Scientist: The surface our nanobody covers takes in helices, strands and glycine-containing loops of fatty acid-binding protein 1 from Eumalacostraca.

The target sequence is: MSIAGKYVLSGNEKYADWLSAVGIPADLAAKLEAAKPSLDVTQSGNDIVIKTTAGDKNFTNTITLGKESQATLPGGIEYTVKLTLSGTTLNGTWDFGGKTGTATVEFTADGVTQTMIYNNIASKRIYSRQ

The starting binder is: DVQLVESGGGLVQAGGSLGLSCAASGTSSKYNWWGWYRQAPGKQREMVATSFNEDDPNYADSAKGRFTISRDNAKNTVYLQMNSLKPEDTAVYYCNYAAFDEELWIKKYWGQGTQVTVSS

Structure prediction before any mutation:
Amino acid sequence: MSIAGKYVLSGNEKYADWLSAVGIPADLAAKLEAAKPSLDVTQSGNDIVIKTTAGDKNFTNTITLGKESQATLPGGIEYTVKLTLSGTTLNGTWDFGGKTGTATVEFTADGVTQTMIYNNIASKRIYSRQ
Amino acid sequence: DVQLVESGGGLVQAGGSLGLSCAASGTSSKYNWWGWYRQAPGKQREMVATSFNEDDPNYADSAKGRFTISRDNAKNTVYLQMNSLKPEDTAVYYCNYAAFDEELWIKKYWGQGTQVTVSS
Repeated sequence: MSIAGKYVLSGNEKYADWLSAVGIPADLAAKLEAAKPSLDVTQSGNDIVIKTTAGDKNFTNTITLGKESQATLPGGIEYTVKLTLSGTTLNGTWDFGGKTGTATVEFTADGVTQTMIYNNIASKRIYSRQ
Repeated sequence: DVQLVESGGGLVQAGGSLGLSCAASGTSSKYNWWGWYRQAPGKQREMVATSFNEDDPNYADSAKGRFTISRDNAKNTVYLQMNSLKPEDTAVYYCNYAAFDEELWIKKYWGQGTQVTVSS
């Protein structure tokens, strides 16, 4: 099973709570959680290219395995990650404005689940494979 | 259209202090994020301090304990107080302002930069 594919957001768990904990005002966090992005994921060697579409906005992040890479939250908010790939699961850390925690991105035949942990908040973004 | 005006740079001896300011005009955003970045000759631009809210500023390791970011929301102005300056702090300092548009998409704006030179 390849991590390459197209995915659409189908659910969240505690994502607005995580956004608030990392410093996004609670009312803004709730609005940003409502976004329904789709992803187009490809891999070329150690580079995982993620093209994201959300309404009229689109952008691309390149995750270079083992190296600090730029990632993007809803609303176009940039942060960094450092991830390695084991099988079809990315594991590592995120850094947002000096706050840090763990990140896991698990690819399956059904979709992808992004888990972001900060303190006692374990948030998930759940995407269905198209 | 947002415009940023930075000021406060200059020449200072090692151990001295400088205060930088940056005022934004043309903005009506409810959510205002500020940052100070710097770029020394031959180096990449790097974060010095950020203020996403008044209660929880973040600092680069090189700035902790010496630099303080603060803001005046009524004046749409951010400040950077720099104490115990070292020659390694010599750089062009840039103000960064970010706000959200009507579609809740972040837009970032950069100042023109102000030179800080710390002599030994």

Colleague: All the structures and binding effects here are computed, not measured. Each design is compared with the current lead, initially that starting binder.

Scientist: What does Phe100Trp, in the binder's CDR3, do for target engagement?

Colleague: Weaker engagement is predicted. Either ring rests against target Leu28 and Ile77, but binder Ile106 loses its contact with Ile77, while binder Trp105 picks up target Pro74. The larger ring may displace its neighbours.

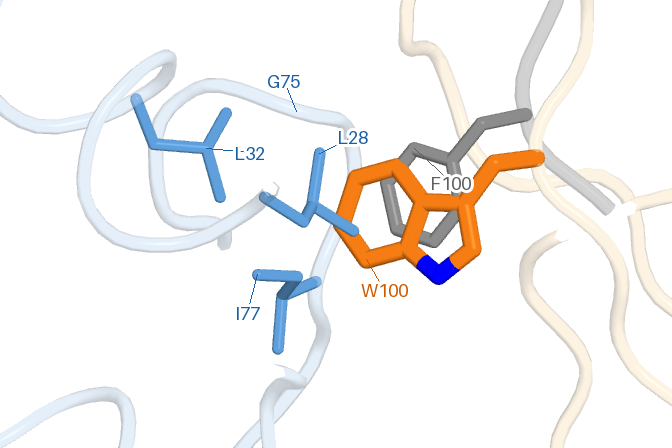
Phe100Trp with target Leu28, Leu32, Gly75 and Ile77, showing the old side chain in gray, the new in orange and target residues in blue. In every panel, a dashed line is a polar contact in that particular model; only those that persist from model to model count as bonds in the text.

Scientist: Does Ala98Arg, also in CDR3, weaken or strengthen the association?

Colleague: It weakens it in the model. Neither residue makes a lasting target contact here, so the contacts don't explain why.

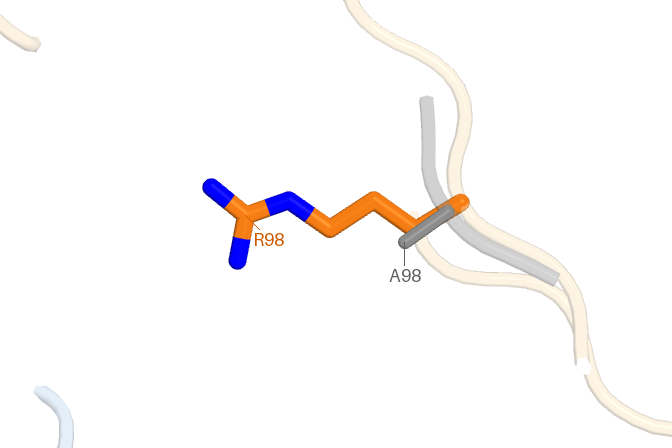
Ala98Arg, with no target residue near enough to draw.

Scientist: Which way does affinity move with Asn53Tyr in CDR2 plus Leu104Gln in CDR3?

Colleague: Predicted affinity falls sharply. Asn53 grazes target Gly23 and Leu104 lies against target Leu28 and Lys31, but the variant cannot be placed reliably. Either substitution could be responsible.

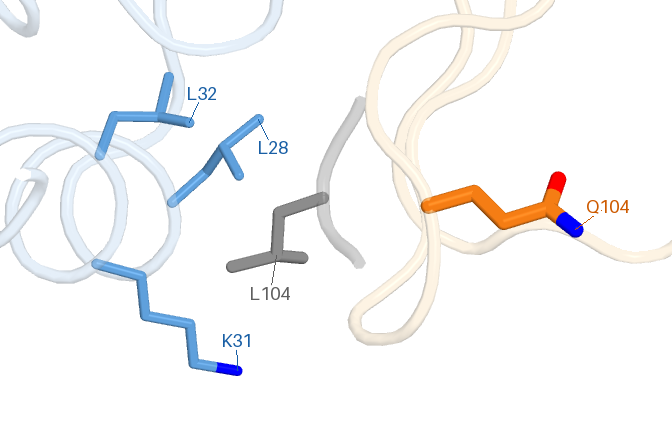
Leu104Gln laid onto the earlier design's pose, with target Leu28, Lys31 and Leu32.

Scientist: Does Tyr31Lys, in CDR1, lose affinity?

Colleague: Yes, a large loss is predicted. Tyrosine covers target Pro25, Asp27 and Leu28 and hydrogen-bonds to Asp27; with lysine, the binding geometry is uncertain. A charge complementary to Asp27 apparently cannot replace the ring.

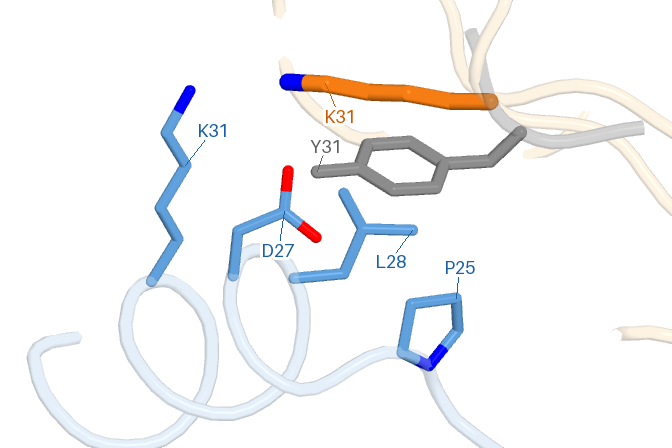
Tyr31Lys with target Pro25, Asp27, Leu28 and Lys31.

Scientist: Is the binder worse after Lys108Ser in CDR3?

Colleague: No, it is expected to bind about the same. Lysine's salt bridge to target Glu78 disappears and serine finds no stable partner, so that bridge seems dispensable. The current lead keeps lysine.

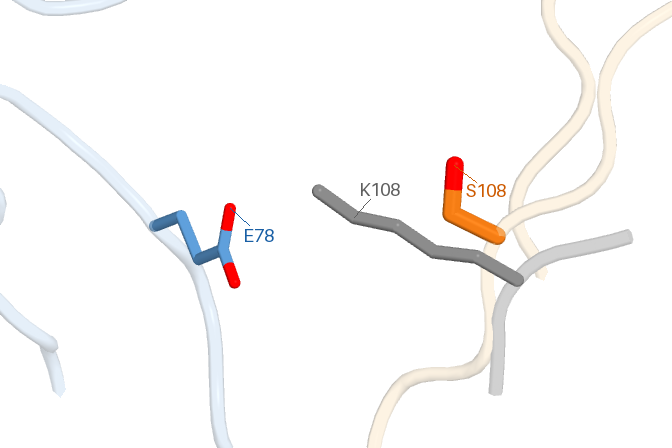
Lys108Ser with target Glu78.

Scientist: What do you predict for Tyr31Leu?

Colleague: Probably much weaker engagement. No reliable bound arrangement emerges to compare with tyrosine's packing and hydrogen bond, suggesting that hydrophobicity alone is insufficient here.

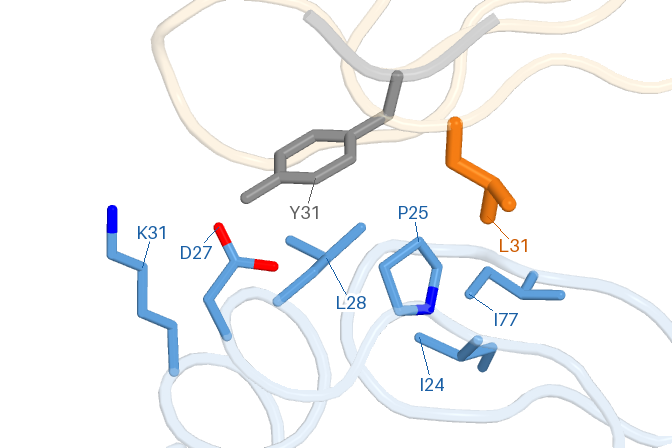
Tyr31Leu with target residues including Pro25, Asp27 and Leu28.

Scientist: Does Tyr31Phe weaken or strengthen the association?

Colleague: It weakens the modelled association, though less than lysine or leucine does. Phenylalanine still meets target Asp27 and Leu28, but loses the hydrogen bond and the contact with target Pro25. The ring probably helps seat the binder, with the hydroxyl adding grip.

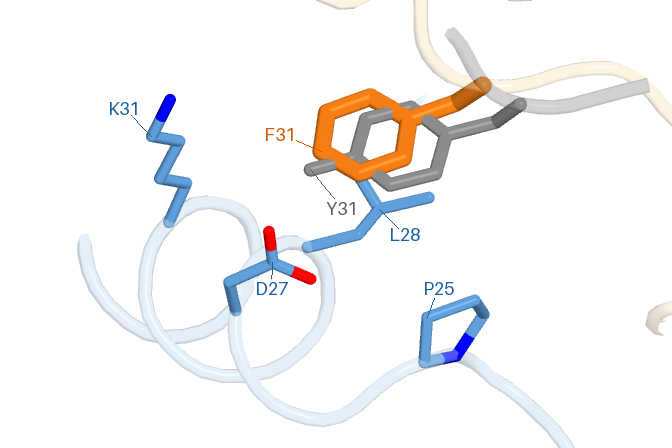
Tyr31Phe with target Pro25, Asp27, Leu28 and Lys31.

Scientist: Where does affinity go with Leu104Gly?

Colleague: Steeply downward, by prediction. Leucine's packing against target Leu28 and Lys31 dwindles to glancing contacts. Removing the side chain probably uncovers this helical patch and may also loosen CDR3.

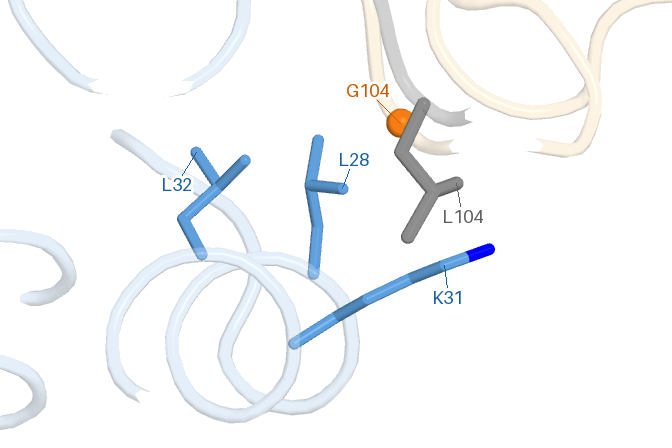
Leu104Gly with target Leu28, Lys31 and Leu32.

Scientist: Does combining Asp56Pro in CDR2 with Glu103Gln in CDR3 cost affinity?

Colleague: Yes, the computed loss is large. Salt bridges vanish between binder Asp56 and target Lys99, and between binder Glu103 and target Lys57. Glutamine removes a like-charge pairing with the target's own Asp56, but that apparently doesn't compensate. The substitutions' effects can't be separated.

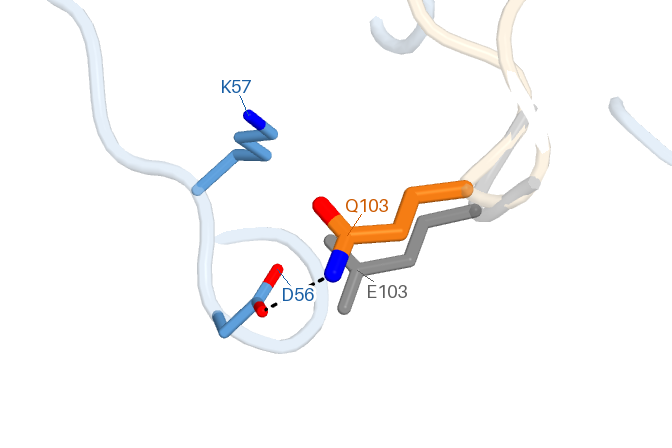
Glu103Gln with target Asp56 and Lys57.

Scientist: Is the Asn53Ser design a worse binder than the current lead?

Colleague: Yes, it is predicted to bind worse. The faint contact with target Gly23 goes, although binder Thr50 gains a hydrogen bond to target Gly97 and binder Asn58 meets target Lys99. Those changes don't readily explain the decline.

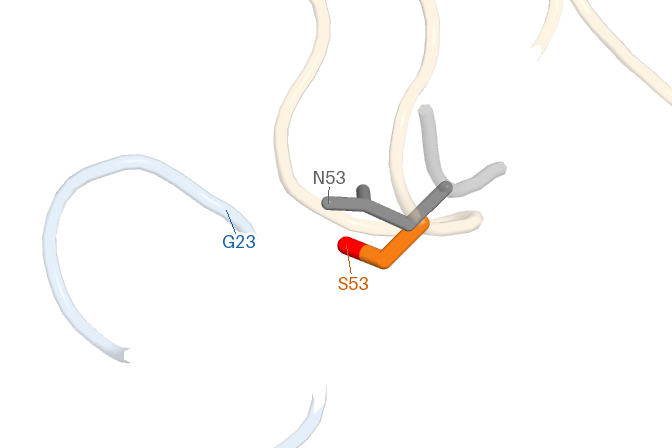
Asn53Ser with target Gly23.

Scientist: What happens to engagement with Trp33Ile in CDR1 plus Ile106Met in CDR3?

Colleague: Stronger engagement is predicted, and this becomes the current lead. Trp33 contacts target Ile24, Ile77 and Phe96, whereas isoleucine keeps only Phe96. Met106 preserves the backbone hydrogen bond to target Gly75 and the packing against Gly76 and Ile77.

Elsewhere, binder Thr50 now hydrogen-bonds to the backbone of target Gly97 and binder Phe52 reaches target Lys99, while binder Lys30 loses its salt bridge to target Asp27. The binder may be settling toward the Gly97 loop, but neither substitution can take sole credit.

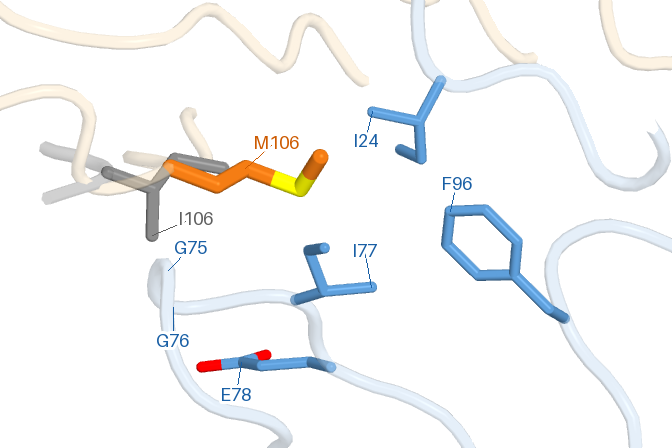
Ile106Met with target residues including Gly75, Gly76 and Ile77.

Scientist: On this background, does Ala98Arg weaken or strengthen the association?

Colleague: It strengthens the predicted association and is carried forward. Where alanine has no partner, arginine hydrogen-bonds to the backbone of target Glu78. Binder Leu104 also gains target Leu32, while binder Lys108 stops packing against Glu78. Since the same substitution hurts the starting binder, the changes at 33 and 106 may give arginine room to reach the target.

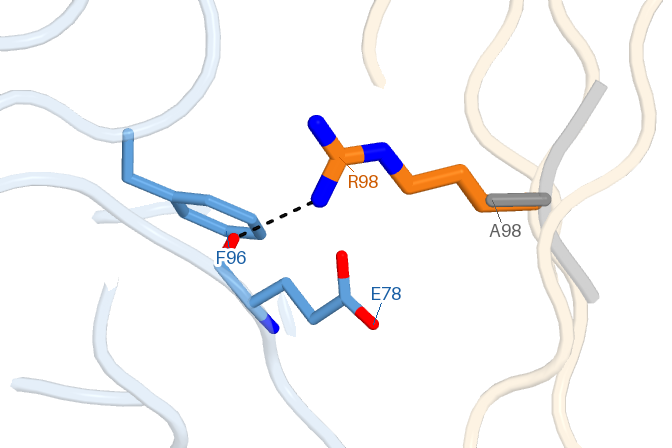
Ala98Arg with target Glu78 and Phe96.

Scientist: Which direction does affinity take with Met106Thr?

Colleague: Far downward in the model. Threonine keeps the backbone bond and adds hydrogen bonds to target Gly75 and Gly76, but gives up methionine's packing against Gly76 and Ile77. Binder Ile33 also loses target Phe96. Nonpolar coverage seems to matter more here than extra polar bonds.

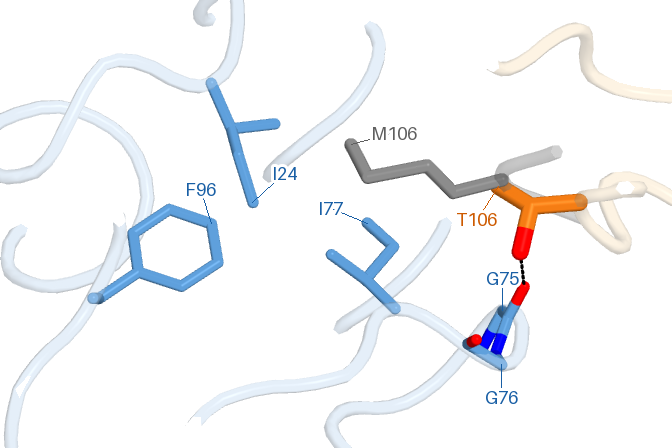
Met106Thr with target Ile24, Gly75, Gly76, Ile77 and Phe96.

Scientist: Does Thr50Leu, in CDR2, lose affinity?

Colleague: Yes, a heavy loss is expected. Leucine still touches target Gly97 but has no hydroxyl to bond with its backbone. Binder Arg98 loses its bond to target Glu78, and target Lys99 switches from binder Asp56 to Asp55. Binder Asn58 takes over bonding to Gly97, apparently without making up the difference.

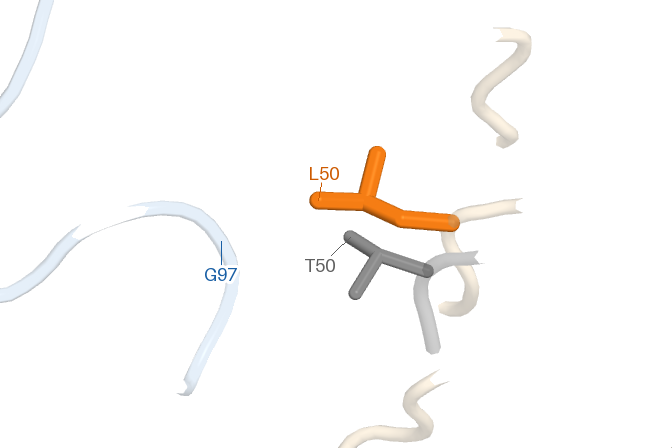
Thr50Leu with target Gly97.

Scientist: Is binding worse after Phe52Leu in CDR2?

Colleague: No, predicted binding is about the same. Leucine keeps target Phe96 and Lys99 while letting go of Val22, Gly23 and Gly97, so the ring's wider reach seems optional. The current lead retains phenylalanine.

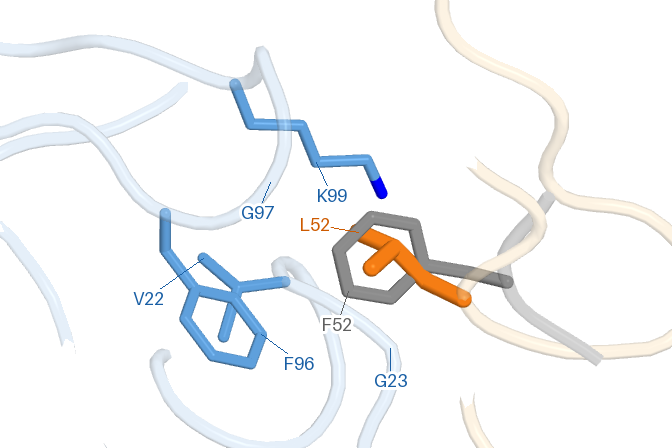
Phe52Leu with target Val22, Gly23, Phe96, Gly97 and Lys99.

Scientist: What consequence do you expect from Pro57Thr in CDR2?

Colleague: Modelled engagement is stronger, so it is kept. Neither residue holds a target contact, but neighbouring binder Asn58 trades packing against target Lys99 for a hydrogen bond to the backbone of target Gly98. Removing proline may let the loop adjust.

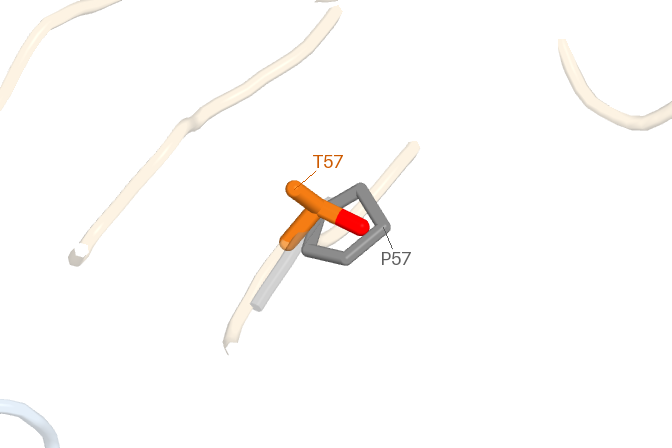
Pro57Thr, with no target residue near enough to draw.

Scientist: Which design is best overall?

Colleague: The one carrying Trp33Ile, Pro57Thr, Ala98Arg and Ile106Met. It is predicted to bind far better than the start, with a confidently modelled interface.

Its sequence is: DVQLVESGGGLVQAGGSLGLSCAASGTSSKYNIWGWYRQAPGKQREMVATSFNEDDTNYADSAKGRFTISRDNAKNTVYLQMNSLKPEDTAVYYCNYRAFDEELWMKKYWGQGTQVTVSS

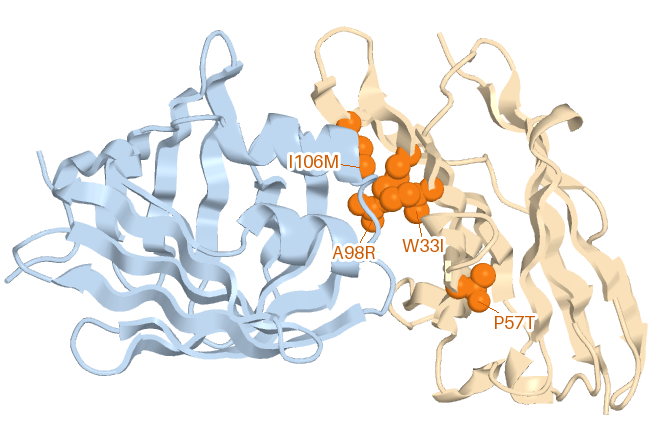
The final complex, with the target in pale blue, the binder in pale orange and side chains that differ from the start as orange spheres.

Scientist: So what does this target want from a binder?

Colleague: Against the helical surface around target Leu28, the predictions favor binder Tyr31 with both ring and hydroxyl, leucine at 104, and phenylalanine over tryptophan at 100. Along target Gly75 to Ile77, they favor a sizeable nonpolar residue at binder 106. The backbone of target Gly97 suits the small hydrogen-bonding side chain of binder Thr50, and threonine beats proline at binder 57. Binder Arg98 helps alongside Ile33 and Met106, but not in the starting design.

Binder 52 tolerates leucine and 108 tolerates serine. The predictions argue against losing the ring at 31, stripping the side chain from 104, placing leucine at 50, serine at 53 or threonine at 106, or combining Asp56Pro with Glu103Gln, which removes the acids facing the target's lysines.